Target, the cyclic-phosphate processing Receiver domain-containing protein from Holdemania massiliensis: MTKQRCLYLDDLRLPQYDSSLKNCKFALAKTVSQAQQFFSENTYDLVSLDYDLGTPQTGYDFCLWLVHQPQAVDLKQIVLHTDSHYGRANMLSLLTWKLPSVPIVIEPHSIQM

Starting design, a 63-residue minibinder: MKEDFRKQFKQMSTEEVIHAIIDHAAVLKEYLETGKPPPGVDIDLVIKFIIWALEYLKEEAEQ

Backbone model:
Amino acid sequence: MTKQRCLYLDDLRLPQYDSSLKNCKFALAKTVSQAQQFFSENTYDLVSLDYDLGTPQTGYDFCLWLVHQPQAVDLKQIVLHTDSHYGRANMLSLLTWKLPSVPIVIEPHSIQM
Amino acid sequence: MKEDFRKQFKQMSTEEVIHAIIDHAAVLKEYLETGKPPPGVDIDLVIKFIIWALEYLKEEAEQ
């Protein structure tokens, strides 16, 4: 059984809080630059994104870069695990518009009512 | 472009689509209160998302 490979972008949290990502091998990026490097140098099945990274660049900035990468269409899924209303809205709309072949899901804990 | 969004909505739960509408409405509210879109945000797309998501939910409710 082959584990799926996930690029996880978050400056504070680890994937153990995301039940949708069990049985994954993770690359853990804390900055946009690190995530860009990992994505360029490796092949991933999944990308899981936060918005607020404690830096001027955000998960949205990673998405702006991602939609221009030829290998992005090979992703099986993008997960949005941010709690930010603005981050989720902006990333979901951009990715749906520019990368329509890749399914997007919202991590269940980020949409608690 | 509308059909791509509808395809995406079909891969989301009803609850996820509703939350996405709420997220986009928060962006629109900020724009209406300040007169400025948040940096990097296309307000026309924000509005289109809300309209298309509501149309999608209406059609799902009618099935």
């Amino acid at each position: 059984m082959t584990k799926q490979r996930c690029l996880y972008l978050d400056d504070l949290r680890l994937p153990q809080y995301d039940s949708s990502l069990k049985n994954c091998k993770f690359a853990l990026a804390k900055t946009v630059s690190q995530a860009q490097q990992f994505f360029s140098e490796n092949t991933y099945d999944l990308v899981s994104l936060d918005y607020d990274l404690g830096t001027p660049q955000t998960g949205y900035d990673f998405c702006l870069w991602l939609v221009h990468q030829p290998q992005a269409v090979d992703l099986k899924q993008i997960v949005l695990h941010t709690d930010s209303h603005y981050g989720r809205a902006n990333m979901l709309s951009l990715l749906t518009w520019k990368l329509p072949s890749v399914p997007i899901v919202i991590e269940p804990h980020s949409i608690q009512m | 472009m509308k059909e791509d969004f509808r395809k995406q909505f079909k891969q989301m739960s009803t609850e996820e689509v509703i939350h996405a509408i709420i997220d986009h409405a928060a962006v629109l509210k900020e724009y209406l209160e300040t007169g400025k879109p948040p940096p990097g945000v296309d307000i026309d797309l924000v509005i289109k998302f809300i309209i298309w998501a509501l149309e999608y939910l209406k059609e799902e409710a009618e099935q």

The site on the target comprised a helical face (Y60, H85, Y86, R88, A89, N90, L92, S93, T96 and W97), a loop from L99 to P103, and a strand from I104 to I106. The binder's first helix lay against target T96, W97, the loop and the start of the strand. Its second helix reached from the strand across the helical face, and its third met target L92, S93 and W97. All structures and binding outcomes were computed, and none was measured experimentally. Each variant was made from, and compared with, the best design at that point, termed the incumbent.

For E16N, in the binder's second helix, predicted binding improved greatly. Glutamate had hydrogen-bonded to the backbone of target I106; asparagine kept that bond and also packed against the residue. Binder K7 gained contact with target S101, and binder Q8 with target P103 and the V102 backbone, while binder G40 lost its bond to target Y60. The shorter, neutral amide may have seated the binder better along the strand and loop. The change was carried forward.

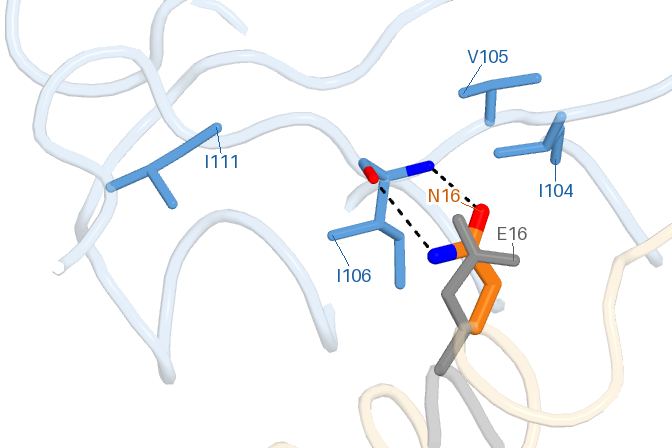
E16N beside target I104, V105, I106 and I111, with the old side chain gray, the new one orange and target residues blue. Here and below, any dashes link polar atoms that lie close in one sampled model; the text counts only contacts that most of the models share.

Once Q8Y was made in the first helix, the binder was predicted to grip the target far more loosely than the incumbent did. Glutamine had rested on target T96, P103 and I104 and hydrogen-bonded to the backbones of V102 and I104. The variant could not be placed reliably, so its contacts were unknown, but a bulky ring probably could not replace an amide that both donates and accepts hydrogen bonds. Q8 was retained.

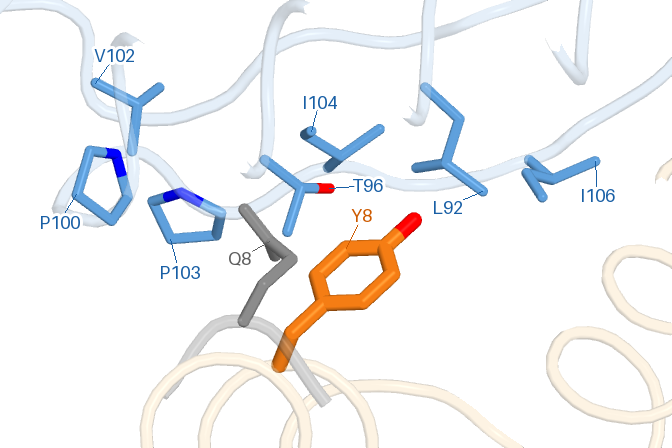
Q8Y with target T96, V102, P103 and I104.

The computed consequence of N16L for complex formation was a large loss. Leucine still touched target I106 but could not hydrogen-bond to its backbone, and binder Q8, M12 and H19 lost packing against target P103, L92 and R88, respectively. Because leucine is close to asparagine in shape, the missing polar group was the likely cause. N16 stayed.

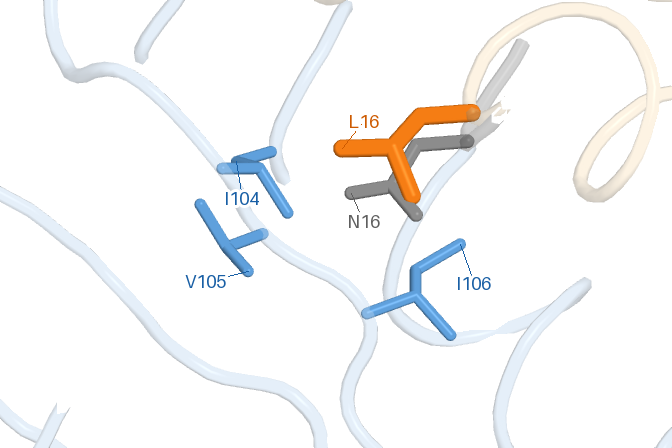
N16L alongside target I104, V105 and I106.

With A20E, in the second helix, modelled binding suffered severely. Alanine had only grazed target L92 and I106, and no dependable bound arrangement emerged for glutamate. A longer, charged side chain was presumably hard to accommodate beside these hydrophobic residues. The incumbent stood.

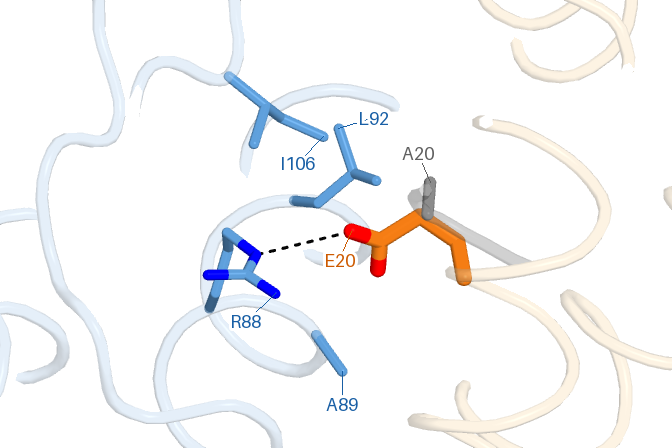
A20E near target R88, A89, L92 and I106.

After V27R, farther along the second helix, the expected hold on the target was looser than the incumbent's. Valine had packed against target Y86. Arginine kept that contact, reached target A89 and hydrogen-bonded to target N90, but the backbone of binder P39 lost its bond to target Y86. That loss, or the cost of ordering a long charged side chain, may have outweighed the additions. V27 was kept.

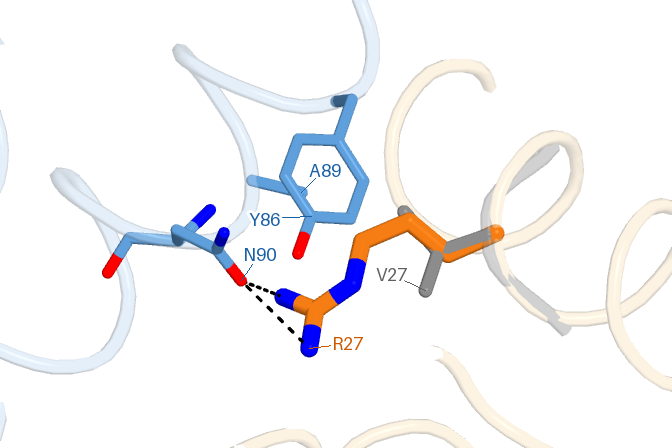
V27R with target Y86, A89 and N90.

I22L, also in the second helix, made essentially no difference to predicted complex formation. Isoleucine had only brushed target H85, and leucine made no persistent contact with the target, consistent with a conservative exchange at the margin of the interface. The change was not adopted.

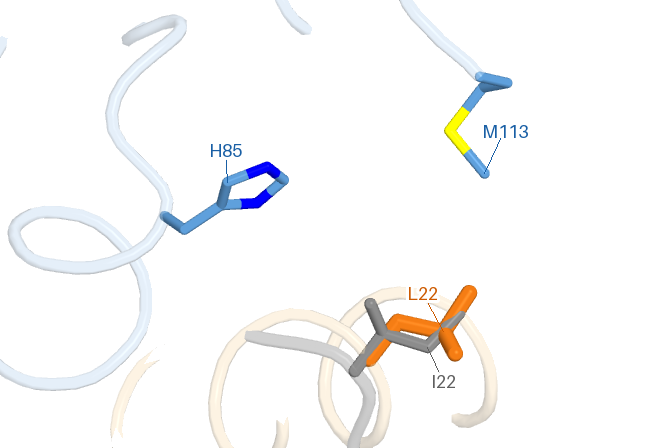
I22L shown with target H85 and M113.

As for F5Y, in the first helix, computed binding was about the same. Phenylalanine had lain against target T96 and W97, whereas tyrosine kept only T96. Binder M12 and L45 also lost packing against target L92 and S93, respectively, and binder H24 lost its bond to the target A89 backbone. The contacts did not explain why these losses cost so little. F5 remained.

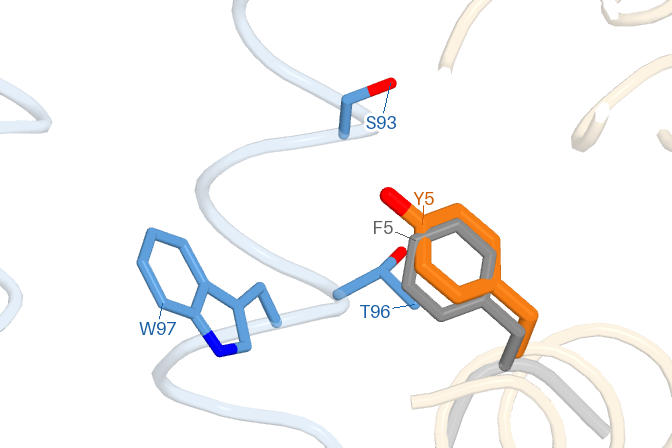
F5Y beside target S93, T96 and W97.

Once A20I was introduced, the binder was expected to hold the target much more weakly than the incumbent did. Isoleucine packed against target L92, which alanine had scarcely reached, and contacts shifted elsewhere. Binder F5 exchanged target W97 for S93, and binder Q8 and M12 gained contacts, but binder K7 lost target S101 and binder Q11 lost its bond to the target P100 backbone. The added bulk may have displaced the first helix from the target loop. Alanine was retained.

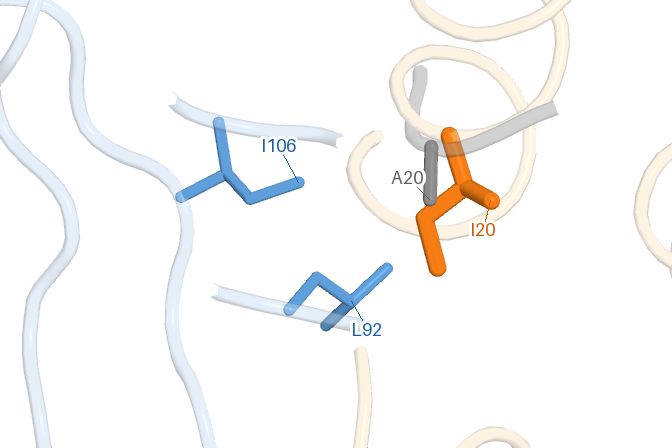
A20I with target L92 and I106.

The predicted effect of H19Q, in the second helix, on complex formation was a gain. Histidine had hydrogen-bonded to target R88 and packed against R88, I106 and P108. Glutamine kept only the I106 contact, and binder L45 lost target S93. The reduced contacts did not account for the improvement, although a flexible amide may have fitted beside the target arginine with less strain than a ring. This variant became the incumbent.

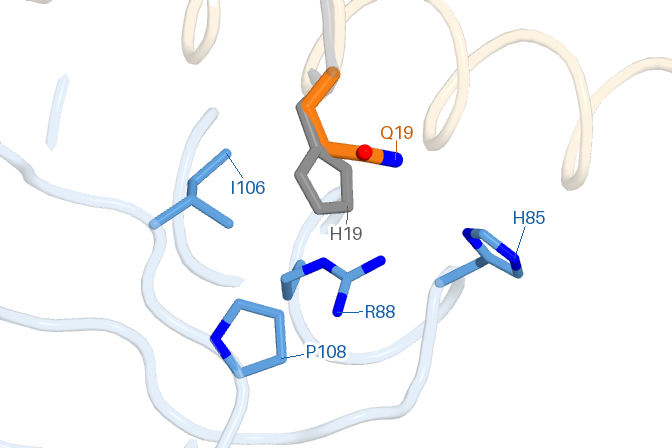
H19Q among target H85, R88, I106 and P108.

In the case of A26L, in the same helix, modelled binding improved. Both residues packed against target H85, whose hydrogen bond passed from binder D23 to binder E30. Leucine plausibly covered more of the histidine ring, though this could not be separated from the exchange of bonding partners. The change was carried forward with E16N and H19Q.

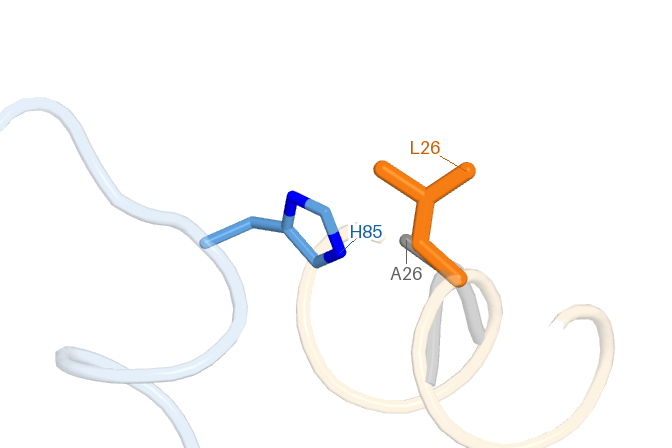
A26L next to target H85.

With D23L in place in the second helix, the predicted grip was far looser than the incumbent's. Aspartate had packed against target H85 and R88 and formed a salt bridge with R88. Leucine kept the packing and extended it to target I106 and I111, but the salt bridge disappeared, as did the bond from binder E30 to target H85, among other shifts. Extra hydrophobic contact apparently did not make up for the lost charge pairing. D23 stayed.

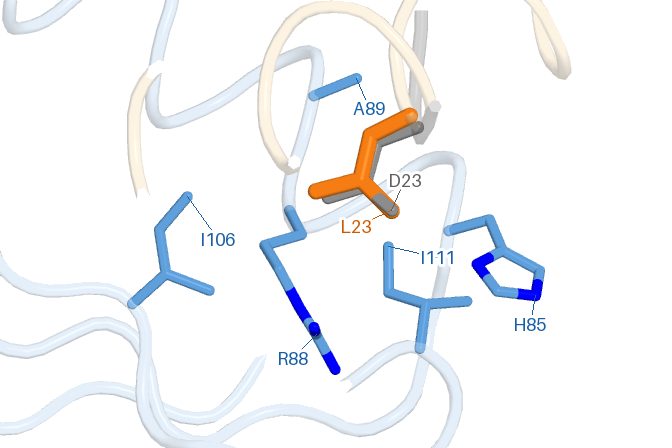
D23L with target H85, R88, I106 and I111.

N16F brought a large loss in computed complex formation. Phenylalanine lay against target V105 as well as I106 but gave up asparagine's hydrogen bond to the I106 backbone. Binder F5 and M12 also lost target S93 and L92, respectively. As with leucine here, nonpolar surface seemed a poor substitute for a polar partner to the strand. The incumbent was unchanged.

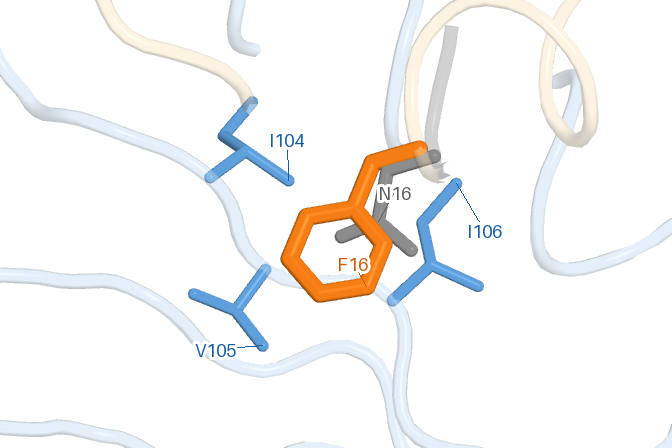
N16F beside target I104, V105 and I106.

For K7M, in the first helix, predicted binding was essentially unaffected. Methionine rested on target P100 and S101 just as lysine had, suggesting that the contact relied on the aliphatic part of the side chain and did not need the charge. K7 was kept.

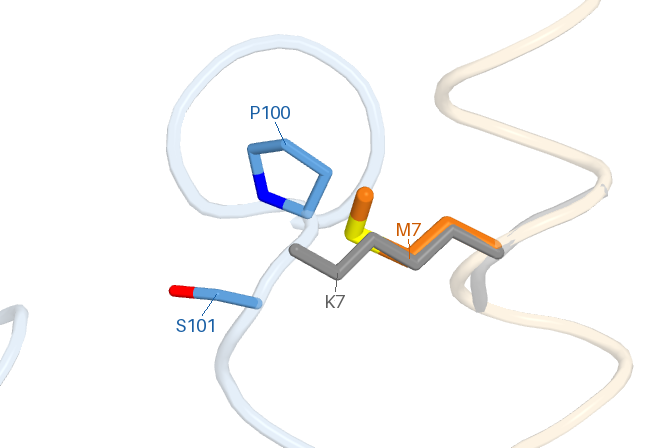
K7M with target P100 and S101.

Once N16S was made, the binder was modelled as gripping less tightly than the incumbent. Serine preserved both the packing against target I106 and the bond to its backbone, so the contacts alone did not explain the decline. The penalty was milder than those of leucine and phenylalanine, yet the original glutamate had also made the bond and fared poorly. The position therefore appeared to favor a hydrogen bond from a neutral side chain of asparagine's reach. N16 was retained.

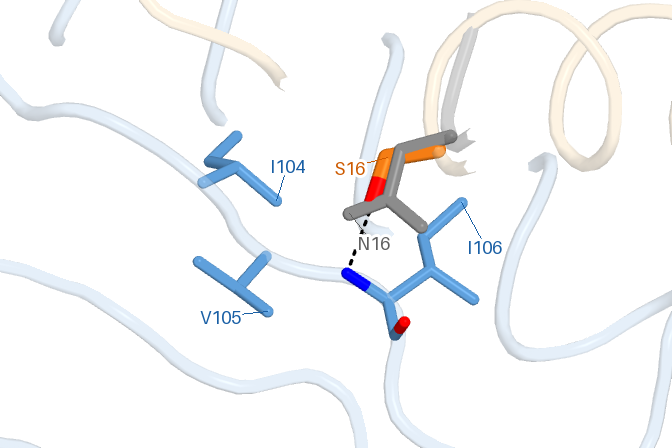
N16S alongside target I104, V105 and I106.

A20I, now in the background containing Q19 and L26, again caused a large loss in predicted complex formation. Alanine's faint contact gave way to packing against target L92. Despite some new contacts elsewhere, binder F5, K7 and Q11 once more lost their interactions with target W97, S101 and the P100 backbone, respectively. Together with A20E, the repeated result suggested that this position had room for only a small residue. A20 remained.

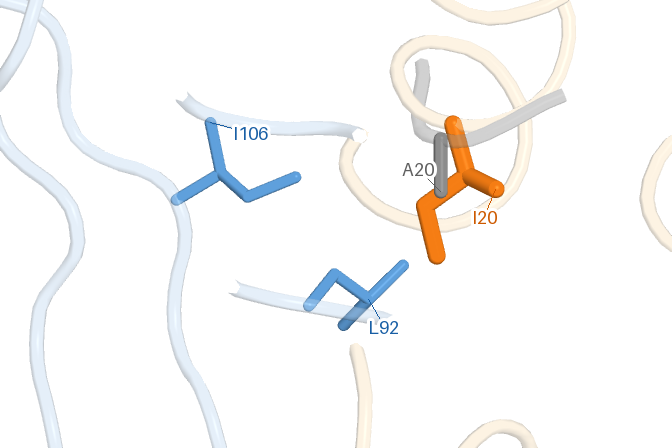
A20I near target L92 and I106.

With K7Q, expected binding stayed about level with the incumbent's. Glutamine kept lysine's contact with target P100 but not that with S101. Alongside the methionine result, this implied that neither the charge nor the target S101 contact contributed much. The change was not carried forward.

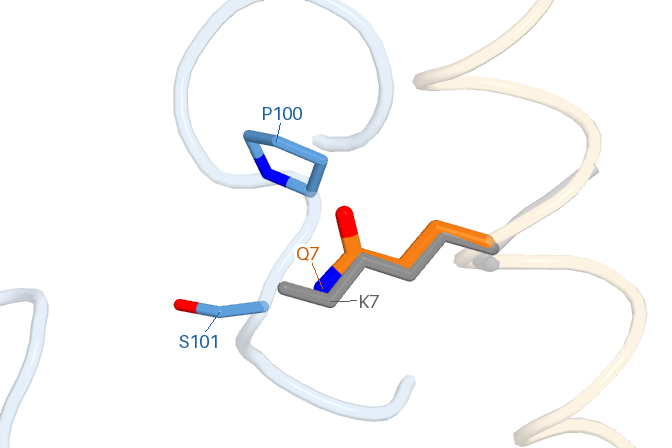
K7Q beside target P100 and S101.

The best design overall combined E16N, H19Q and A26L. It was predicted to bind far better than the starting design, and its interface was modelled with confidence.

Final design: MKEDFRKQFKQMSTENVIQAIIDHALVLKEYLETGKPPPGVDIDLVIKFIIWALEYLKEEAEQ

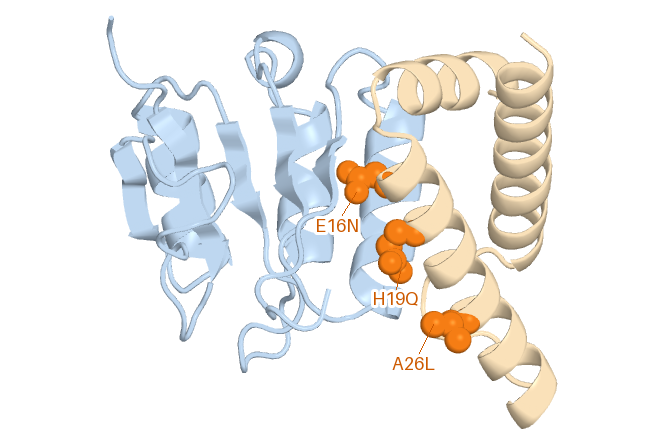
The final complex, with the target pale blue, the binder pale orange and the side chains changed by E16N, H19Q and A26L as orange spheres.

Taken together, the predictions favored neutral amides along the exposed backbone of the target's loop and strand: binder Q8 bonded to target V102 and I104, and binder N16 to target I106. On the helical face they favored an acidic residue at binder position 23 to pair with target R88, leucine at position 26 against target H85, and compact valine at position 27 against target Y86. Glutamine was preferred to histidine at binder position 19, and alanine to either larger residue at position 20. Binder F5 supplied aromatic packing against target S93, T96 and W97, with tyrosine tolerated, while binder positions 7 and 22 accepted the substitutions tried without benefit. Binder Q11, H24, E30 and F49 also contacted the target, but their importance was not tested.

The predictions disfavored a bulky ring at binder position 8; nonpolar, acidic or shorter side chains at 16; added bulk at 20; a hydrophobic replacement for the salt bridge at 23; and arginine at 27. Added packing did not improve predicted binding where it came at the expense of a hydrogen bond to the target backbone or the pairing with target R88.